Student: The target is an isoprenyl transferase from Eubacteriales: MGILGIWKNKIRHSKAGKAEKRRLPRHIAIVMDGNRRWAKKRGVPSSVGYSFGAENFRKIATYCKNIGIEFLTVYAFSTENWKRGEEEVSSIMALLEKYLNEAIEKMEKERIRLNILGNTEVLSPKIRELVEKTRNISQGLQGFQVNLCLNYGGRDEILRAAYKYALDCKAGKINKPSQEEFSNFLYTAGIPDPDLVIRPSGEIRISNFLLWQSAYSEFYFTQTLWPDFDEHELELAIEAYGIRERRFGGA

The starting nanobody, numbered sequentially along its chain, is: QVQLVESGGGLVQAGGSLRLSCAASGFTVSTSGIAWFRRAPGKEREFVAYISGDFGQLEYTDSVKGRFTISRDHAKNTVSLQMNSLRPEDTAVYYCAKLPSGPRGPEDYWGQGTRVTVSA

In silico complex, binder last:
């Protein structure tokens, strides 16, 4: 009787865990930080760190799709990153070009939508061409969406949105202002706010990422550098999110 | 188990060429970042060249740009370093390394090295 009771408790716990869908965030946003530090620790150039970071992004995006995440937003290049050295910026832009080319090739087959958020007009003609192609292809797709924040800054985004909002108010196009109406002027218009924001690499700050959209997000911080932030690390963040949701989701 | 074995080193005169090879076992070079490092006598190991896994991105230290070419051969599971226009300062023991990715710790996997001597 005692052995059967212990066995039943283990089975009951396991079956409850297996039968119950874990709480997945609909939208995960990630600051891909730590590439430069990762490179420095290994005595390699920052471009090698960015290469590992880009490869890790592809792995994490694929994993997010496979487990049923609806949106993945990543901070790829901030408006502040122009202050880095010319060779370093060129390396980042070369990686972006390679990623966009690969994504264009795979988007329809794998049914992945790719959206670019930020001021892309100042980028190279080639990158602008690739951005336009990804937008056109994404319009015909459904399902998992990756949002790539490129030449993005949250304060710039809010300022841009406020200006456009004011013009529409002046033109009589806005009758009842609201937070929802204002959100339609952000780069993220039509995208639900992130449920979980992850920042690897030990920093505990927002760094101008999704300032409006993250108002009610759960935040997860870890010491792990982005190139080392694998699927297991992501699962830890999702588990933490699920625990917090149970605590605050009940009445 | 992960192993890396370098070969192709030797003595060469300045201006000559050598081709180093890094044979990998226990993993696939086409999906792993592989770097070459070198250590000159009395100096610390320094970065030479890198080839990324999935994206095929290449990187070189400034002193070898235009003279060295890193490549990989999926069929042979090898990474090669073609060294042209060699100079006496290229004299070193050359190592290939598989750089770690993931949370298991930052340990690199290293080969035993192959010696390159460039005479004046």
């Amino acid at each position: 009787m005692g052995i059967l009771g212990i066995w039943k408790n283990k089975i009951r716990h396991s079956k409850a865990g297996k039968a119950e869908k874990r709480r997945l965030p609909r939208h995960i946003a990630i600051v891909m930080d730590g590439n430069r530090r990762w490179a420095k620790k290994r005595g390699v150039p920052s471009s090698v760190g960015y290469s590992f970071g880009a490869e890790n992004f592809r792995k994490i995006a694929t994993y997010c799709k496979n487990i049923g995440i609806e949106f993945l937003t990543v901070y790829a290049f901030s408006t502040e990153n122009w202050k880095r050295g010319e060779e370093e910026v060129s390396s980042i832009m070369a990686l972006l070009e390679k990623y966009l080319n690969e994504a264009i090739e795979k988007m329809e087959k794998e049914r992945i939508r790719l959206n670019i958020l930020g001021n892309t007009e100042v980028l190279s003609p080639k990158i602008r061409e690739l951005v336009e192609k990804t937008r056109n292809i994404s319009q015909g797709l459904q399902g998992f969406q990756v949002n790539l924040c490129l030449n993005y800054g949250g304060r710039d985004e809010i300022l841009r949105a406020a200006y456009k909002y004011a013009l529409d108010c002046k033109a009589g196009k806005i009758n009842k202002p609201s937070q929802e109406e204002f959100s339609n002027f952000l780069y993220t218009a039509g995208i639900p706010d992130p449920d979980l924001v992850i920042r690897p690499s030990g920093e505990i700050r927002i760094s101008n990422f999704l300032l409006w959209q993250s108002a009610y997000s759960e935040f997860y911080f870890t010491q792990t550098l982005w190139p080392d932030f694998d699927e297991h690390e992501l699962e830890l963040a999702i588990e933490a999110y699920g625990i917090r949701e149970r605590r605050f989701g009940g009445a | 188990q992960v192993q890396l074995v370098e070969s192709g080193g030797g003595l060469v005169q300045a201006g000559g060429s050598l081709r180093l090879s890094c044979a990998a076992s226990g993993f696939t070079v086409s999906t792993s970042g592989i770097a070459w490092f070198r250590r000159a006598p009395g100096k610390e190991r320094e970065f030479v060249a890198y080839i990324s896994g999935d994206f095929g991105q290449l990187e070189y230290t400034d002193s070898v740009k235009g003279r060295f070419t890193i490549s990989r051969d999926h069929a042979k599971n090898t990474v090669s370093l073609q060294m042209n226009s060699l100079r006496p300062e290229d004299t070193a023991v050359y190592y290939c390394a598989k750089l770690p990715s993931g949370p298991r710790g930052p340990e690199d996997y290293w080969g035993q090295g192959t010696r390159v001597t460039v005479s004046a």

Tutor: Every structure here is modelled, and every statement about binding is a prediction from those models, not a measurement.

Student: What does p.Gln57Val do in the binder's CDR2?

Tutor: Gln57 only grazes the target's Ser47, Ser51, Leu95 and Lys98. The mutant is expected to be a stronger binder and becomes the running best. Valine rests against target Ser51 and Leu95, so a compact side chain probably fits this patch better. Binder Phe55 also reaches Leu95, and the binder's Gly102 backbone hydrogen-bonds to target Asp228.

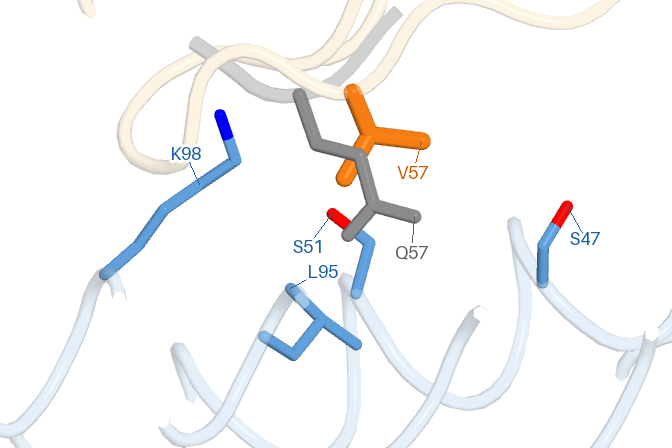
The p.Gln57Val site, with the old side chain gray, the new one orange, and target Ser47, Ser51, Leu95 and Lys98 blue. Each close-up shows one of several predicted models, with close polar atoms joined by dashes; the text follows the consensus of the predictions, so the two can differ.

Student: And p.Val57Asn together with p.Pro100Gln?

Tutor: Val57 has those Ser51 and Leu95 contacts, while Pro100 in CDR3 skims target Trp38 and Arg42. Predicted binding is improved, and both mutations carry forward. Asn57 lies against target Lys98 and hydrogen-bonds to it, and the Gln100 backbone bonds to Arg42. Either new bond could contribute.

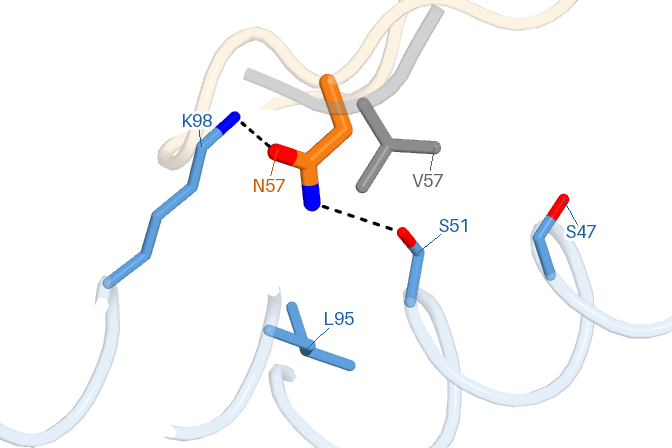
The p.Val57Asn site beside target Ser47, Ser51, Leu95 and Lys98.

Student: What about p.Tyr50His with p.Asp108Glu?

Tutor: Tyr50 in CDR2 contacts target Val48 and Phe52, and Asp108 in CDR3 forms a salt bridge with target Arg42. The pair is predicted to be advantageous and joins the running best. His50 keeps only Val48, and Glu108 hardly reaches Arg42, which binder Glu107 now leans on. These contacts do not readily explain the gain.

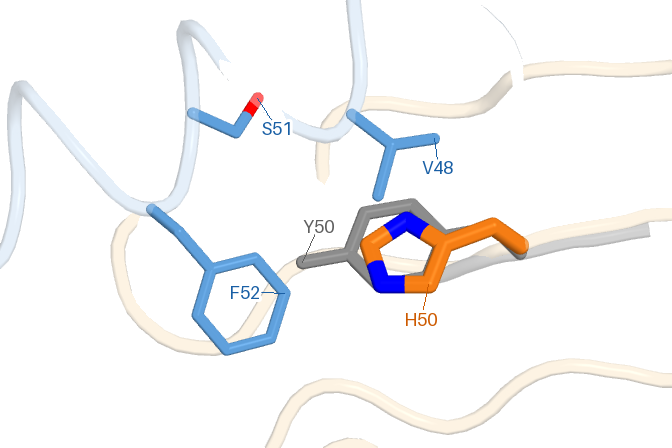
The p.Tyr50His site with target Val48, Ser51 and Phe52.

Student: How do p.Arg104His and p.Glu108Trp fare together?

Tutor: Both old CDR3 residues make marginal contact, Arg104 with target His232 and Glu108 with target Arg42. Predicted binding is greatly reduced, so neither mutation is kept. His104 has no stable partner, while Trp108 covers target Arg42 and Val44 and bonds to the Arg42 backbone. Binder Phe55 loses target Lys98, and binder Glu59 loses target Pro45. Those losses may matter, but neither mutation can be singled out.

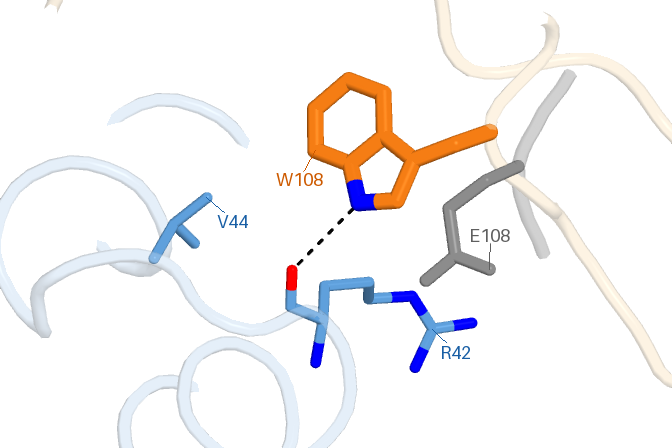
The p.Glu108Trp site near target Arg42 and Val44.

Student: What happens with p.Pro103Lys?

Tutor: Pro103 in CDR3 sits against target Asp230 and Glu233. Predicted binding is essentially unchanged, and the running best keeps proline. Lysine forms a salt bridge with Glu233 and a hydrogen bond to target Thr224, but binder Gln100 loses its bond to target Arg42. The gains and losses may cancel.

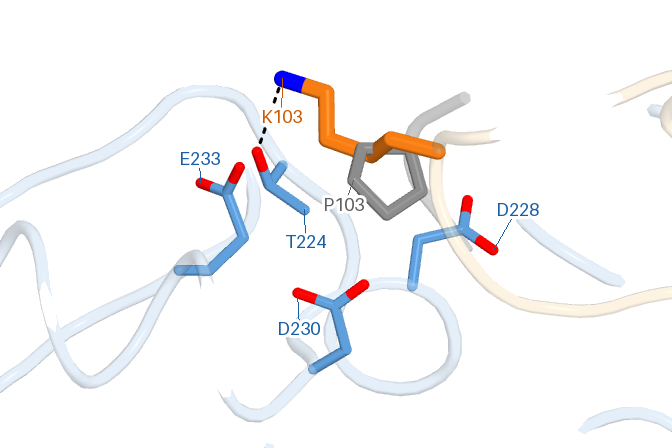
The p.Pro103Lys site among target Thr224, Asp228, Asp230 and Glu233.

Student: And p.Asp54Ser with p.Ser101Glu?

Tutor: Asp54 in CDR2 makes a salt bridge with target Arg58 and a backbone hydrogen bond to target Glu55, despite the two acids' like charge. Ser101 in CDR3 touches target Phe52. This mutant is expected to be a much weaker binder and is set aside. Ser54 keeps the backbone bond but offers Arg58 only a hydrogen bond. Glu101 retains Phe52 and pairs with target Lys59. Losing the charge at 54 or enlarging 101 could be responsible.

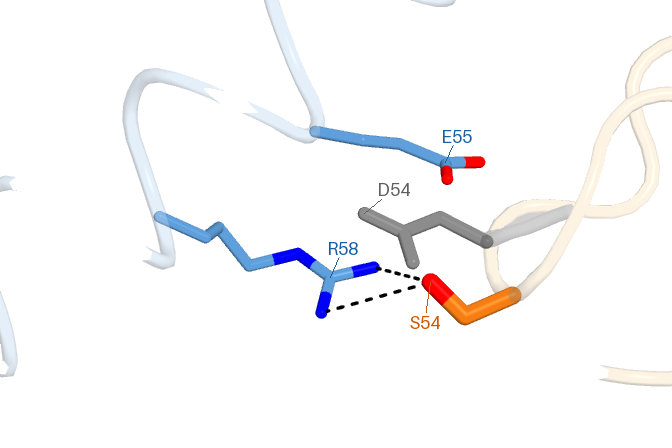
The p.Asp54Ser site with target Glu55 and Arg58.

Student: What if p.Asp54Arg comes with p.Gln100Asp?

Tutor: Asp54 again starts out paired with target Arg58, and Gln100 has its backbone bond to target Arg42. The combination is predicted to impair binding and is dropped. Arg54 bridges to target Glu55 and Glu102 but approaches the target's positive Arg58 and Lys106. Asp100 loses the Arg42 bond, and binder Gly53 loses its bond to Glu55. Repulsion and lost bonds plausibly outweigh the new salt bridges.

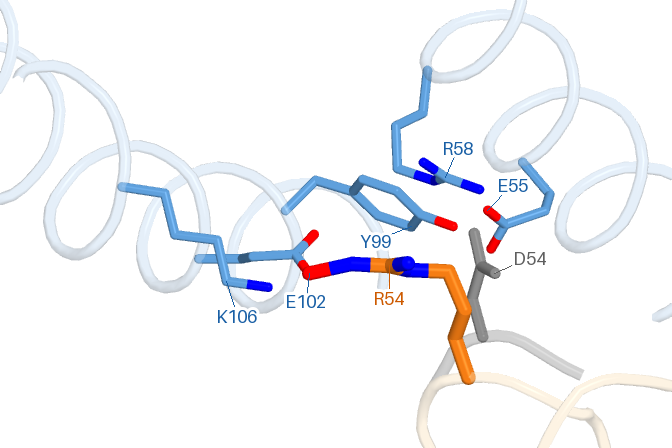
The p.Asp54Arg site among target Glu55, Arg58, Tyr99, Glu102 and Lys106.

Student: What does p.Gly33Tyr do in CDR1?

Tutor: Gly33 just brushes target Phe52. The mutation is predicted to be highly damaging, so glycine stays. Tyrosine lies against target Ser51 and Phe52 and bonds to the Ser51 backbone, but binder Gly53 and Asp54 both lose their backbone bonds to target Glu55. The ring seems to make room at the expense of CDR2.

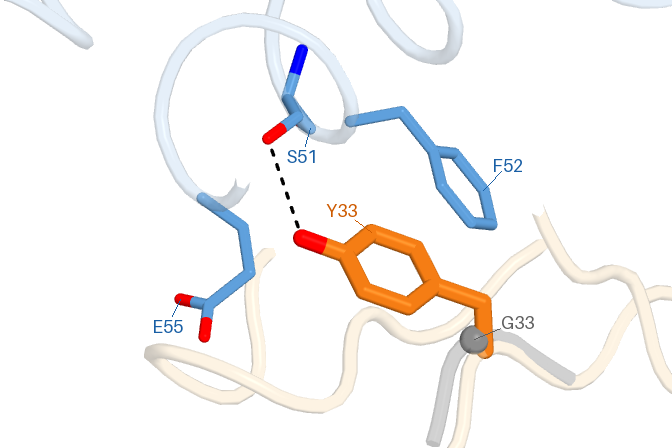
The p.Gly33Tyr site beside target Ser51, Phe52 and Glu55.

Student: How about p.Gln100Trp plus p.Ser101Trp?

Tutor: Gln100 bonds to target Arg42, and Ser101 meets target Phe52. Predicted binding is sharply reduced, and the running best stands. The mutant cannot be placed reliably on the target, so its contacts are unknown. Two adjacent large rings may simply not fit.

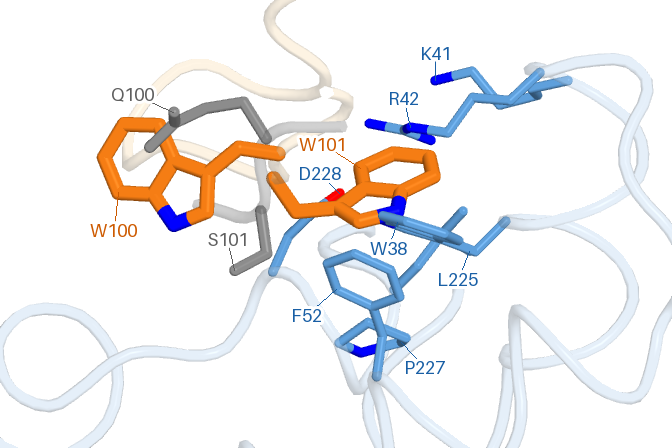
The p.Gln100Trp and p.Ser101Trp mutant laid onto the earlier design's pose, near target Trp38, Arg42, Phe52 and Pro227.

Student: And p.Asn57Trp?

Tutor: Asn57 touches and hydrogen-bonds to target Lys98. Tryptophan is predicted to be tolerated, with no clear gain, so asparagine remains. The ring spreads across target Ser51, Ala54, Leu95 and Lys98. This site appears to have room, with broader packing making up for the lost hydrogen bond.

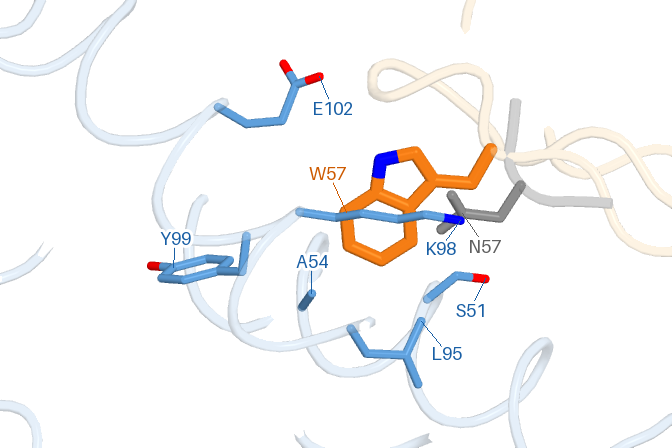
The p.Asn57Trp site with target Ser51, Ala54, Leu95 and Lys98.

Student: What about p.Leu99Ile?

Tutor: Leu99 in CDR3 rests on target Phe52. The mutant is expected to be a far weaker binder and is not kept. Isoleucine still meets Phe52 and adds target Trp38, while binder Glu107 stops resting on target Arg42. The contacts do not explain so large a drop, though branching nearer the backbone might strain the loop.

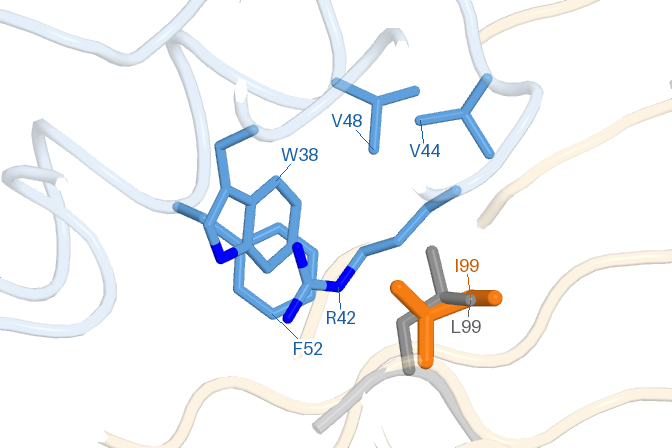
The p.Leu99Ile site among target Trp38, Arg42, Val44, Val48 and Phe52.

Student: How does p.Ser101Tyr fare?

Tutor: Ser101 holds a small side chain against target Phe52. Tyrosine is predicted to impair binding severely, so serine stays. The ring contacts target Phe52, Glu55, Asn56 and Lys59, hydrogen-bonding to the last two. However, the binder shifts, and its Gly53 and Asp54 lose their backbone bonds to Glu55. Bulk here probably pushes CDR2 out of position.

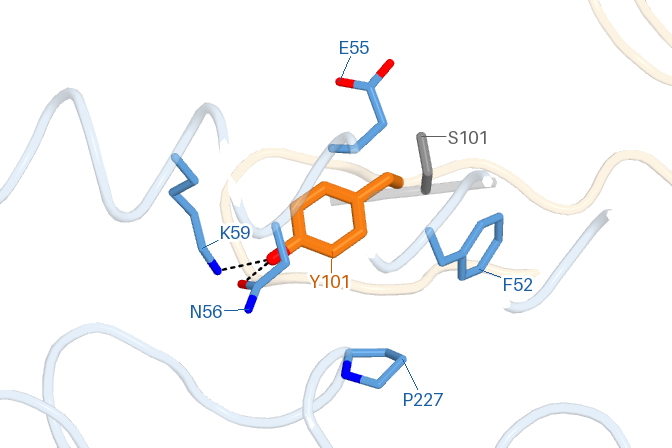
The p.Ser101Tyr site, with the old binder laid onto the new pose, near target Phe52, Glu55, Asn56 and Lys59.

Student: And p.Gly53Ala?

Tutor: Gly53 in CDR2 hydrogen-bonds through its backbone to target Glu55. Predicted binding is about the same, and the running best retains glycine. Alanine makes the same bond, which suggests there is space for a methyl group.

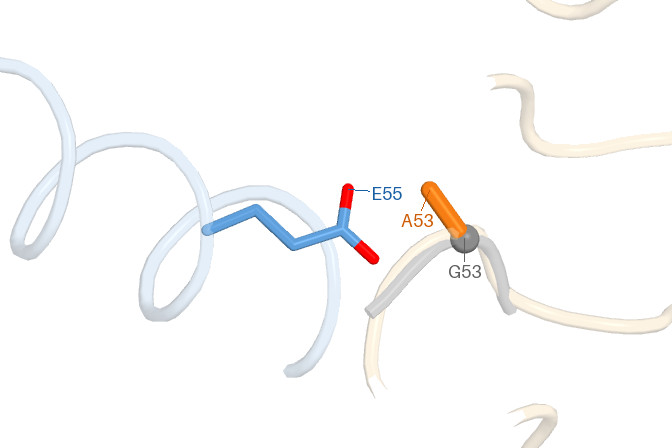
The p.Gly53Ala site with target Glu55.

Student: What comes of p.Ser101Lys with p.Pro103Ser?

Tutor: Ser101 contacts target Phe52, and Pro103 contacts target Asp230 and Glu233. Predicted binding is reduced, so the pair is left out. Ser103 hydrogen-bonds to target Asp228 and Asp230, but Lys101 leaves Phe52 and only skims target Trp38 and Asp228. That fits a preference for a small residue at 101, although this mutant does not isolate it.

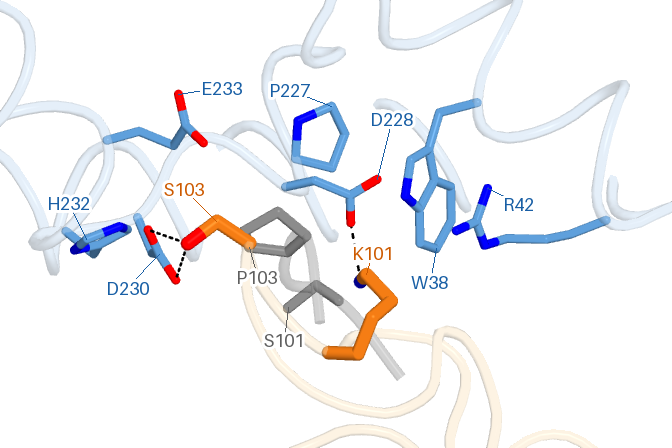
The p.Ser101Lys and p.Pro103Ser sites near target Trp38, Asp228, Asp230 and Glu233.

Student: What does p.Gln100Trp do alone?

Tutor: Gln100 engages target Arg42 through its backbone. The mutation is predicted to be damaging, and glutamine stays. Trp100 preserves that bond, and binder Ser101 gains contact with target Trp38, so the contacts leave the decline unexplained.

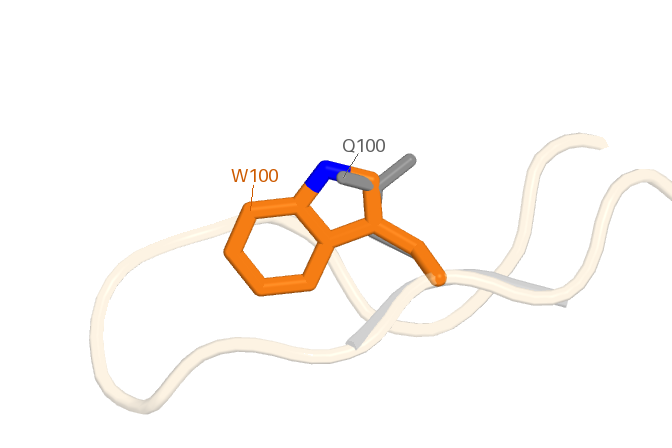
The p.Gln100Trp site, with no target residue close enough to be drawn.

Student: And p.Leu99Tyr with p.Arg104Pro?

Tutor: Leu99 lies on target Phe52, while Arg104 scarcely reaches target His232. This mutant is expected to be a much weaker binder and is discarded. Its modelled position is too uncertain to assign contacts. Tyrosine might crowd Phe52, or proline might distort CDR3.

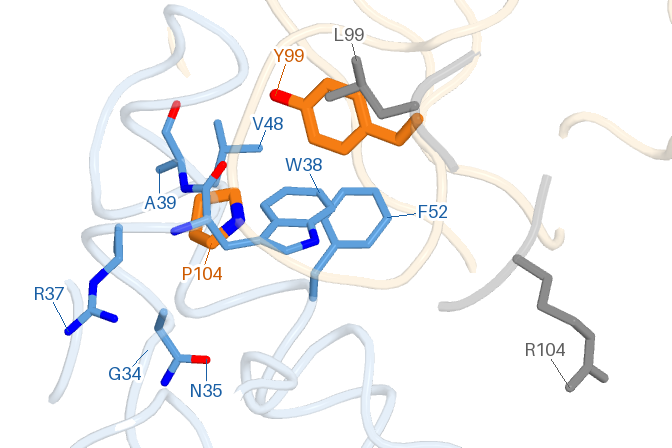
The p.Leu99Tyr and p.Arg104Pro mutant laid onto the earlier design's pose, near target Trp38, Val48 and Phe52.

Student: Which design ranks highest overall?

Tutor: The one that differs from the start by p.Tyr50His, p.Gln57Asn, p.Pro100Gln and p.Asp108Glu. It is expected to be a far stronger binder than the start, and its interface is modelled with confidence.

Its sequence is: QVQLVESGGGLVQAGGSLRLSCAASGFTVSTSGIAWFRRAPGKEREFVAHISGDFGNLEYTDSVKGRFTISRDHAKNTVSLQMNSLRPEDTAVYYCAKLQSGPRGPEEYWGQGTRVTVSA

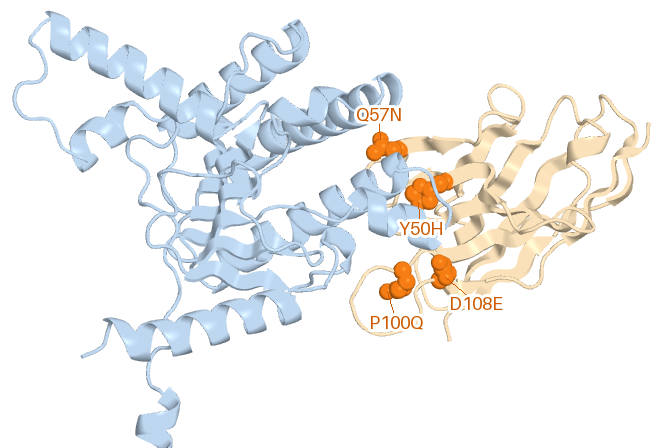
The whole final complex, with the target pale blue, the binder pale orange, and side chains that differ from the start as orange spheres.

Student: So what does this target want from a binder?

Tutor: The predictions favor a CDR2 whose backbone at 53 and 54 bonds to target Glu55, with aspartate at 54 facing target Arg58. Position 57 suits asparagine bonded to target Lys98, though tryptophan does about as well. Binder His50 touches target Val48, and the aromatic Phe55 of the binder lies against target Lys98, Tyr99 and Glu102. The binder's framework Phe37 and Phe47 cover target Val44, and its Glu59 bonds to target Ser47, but no mutant tests these three or Phe55.

In CDR3, the predictions favor leucine at 99 and a small serine at 101, both against target Phe52. Binder Gln100 and the acidic Glu107 meet target Arg42, with Glu107 also pairing with target Lys41. Binder Gly102 and Pro103 reach the target's acidic stretch from Asp228 to Glu233.

They disfavor bulky rings at binder positions 33, 100 and 101, and even isoleucine at 99. Replacing Asp54 also looks risky, though that evidence comes only from paired mutations. Extra contacts alone do not ensure better predicted binding, particularly when they cost the backbone bonds to target Glu55.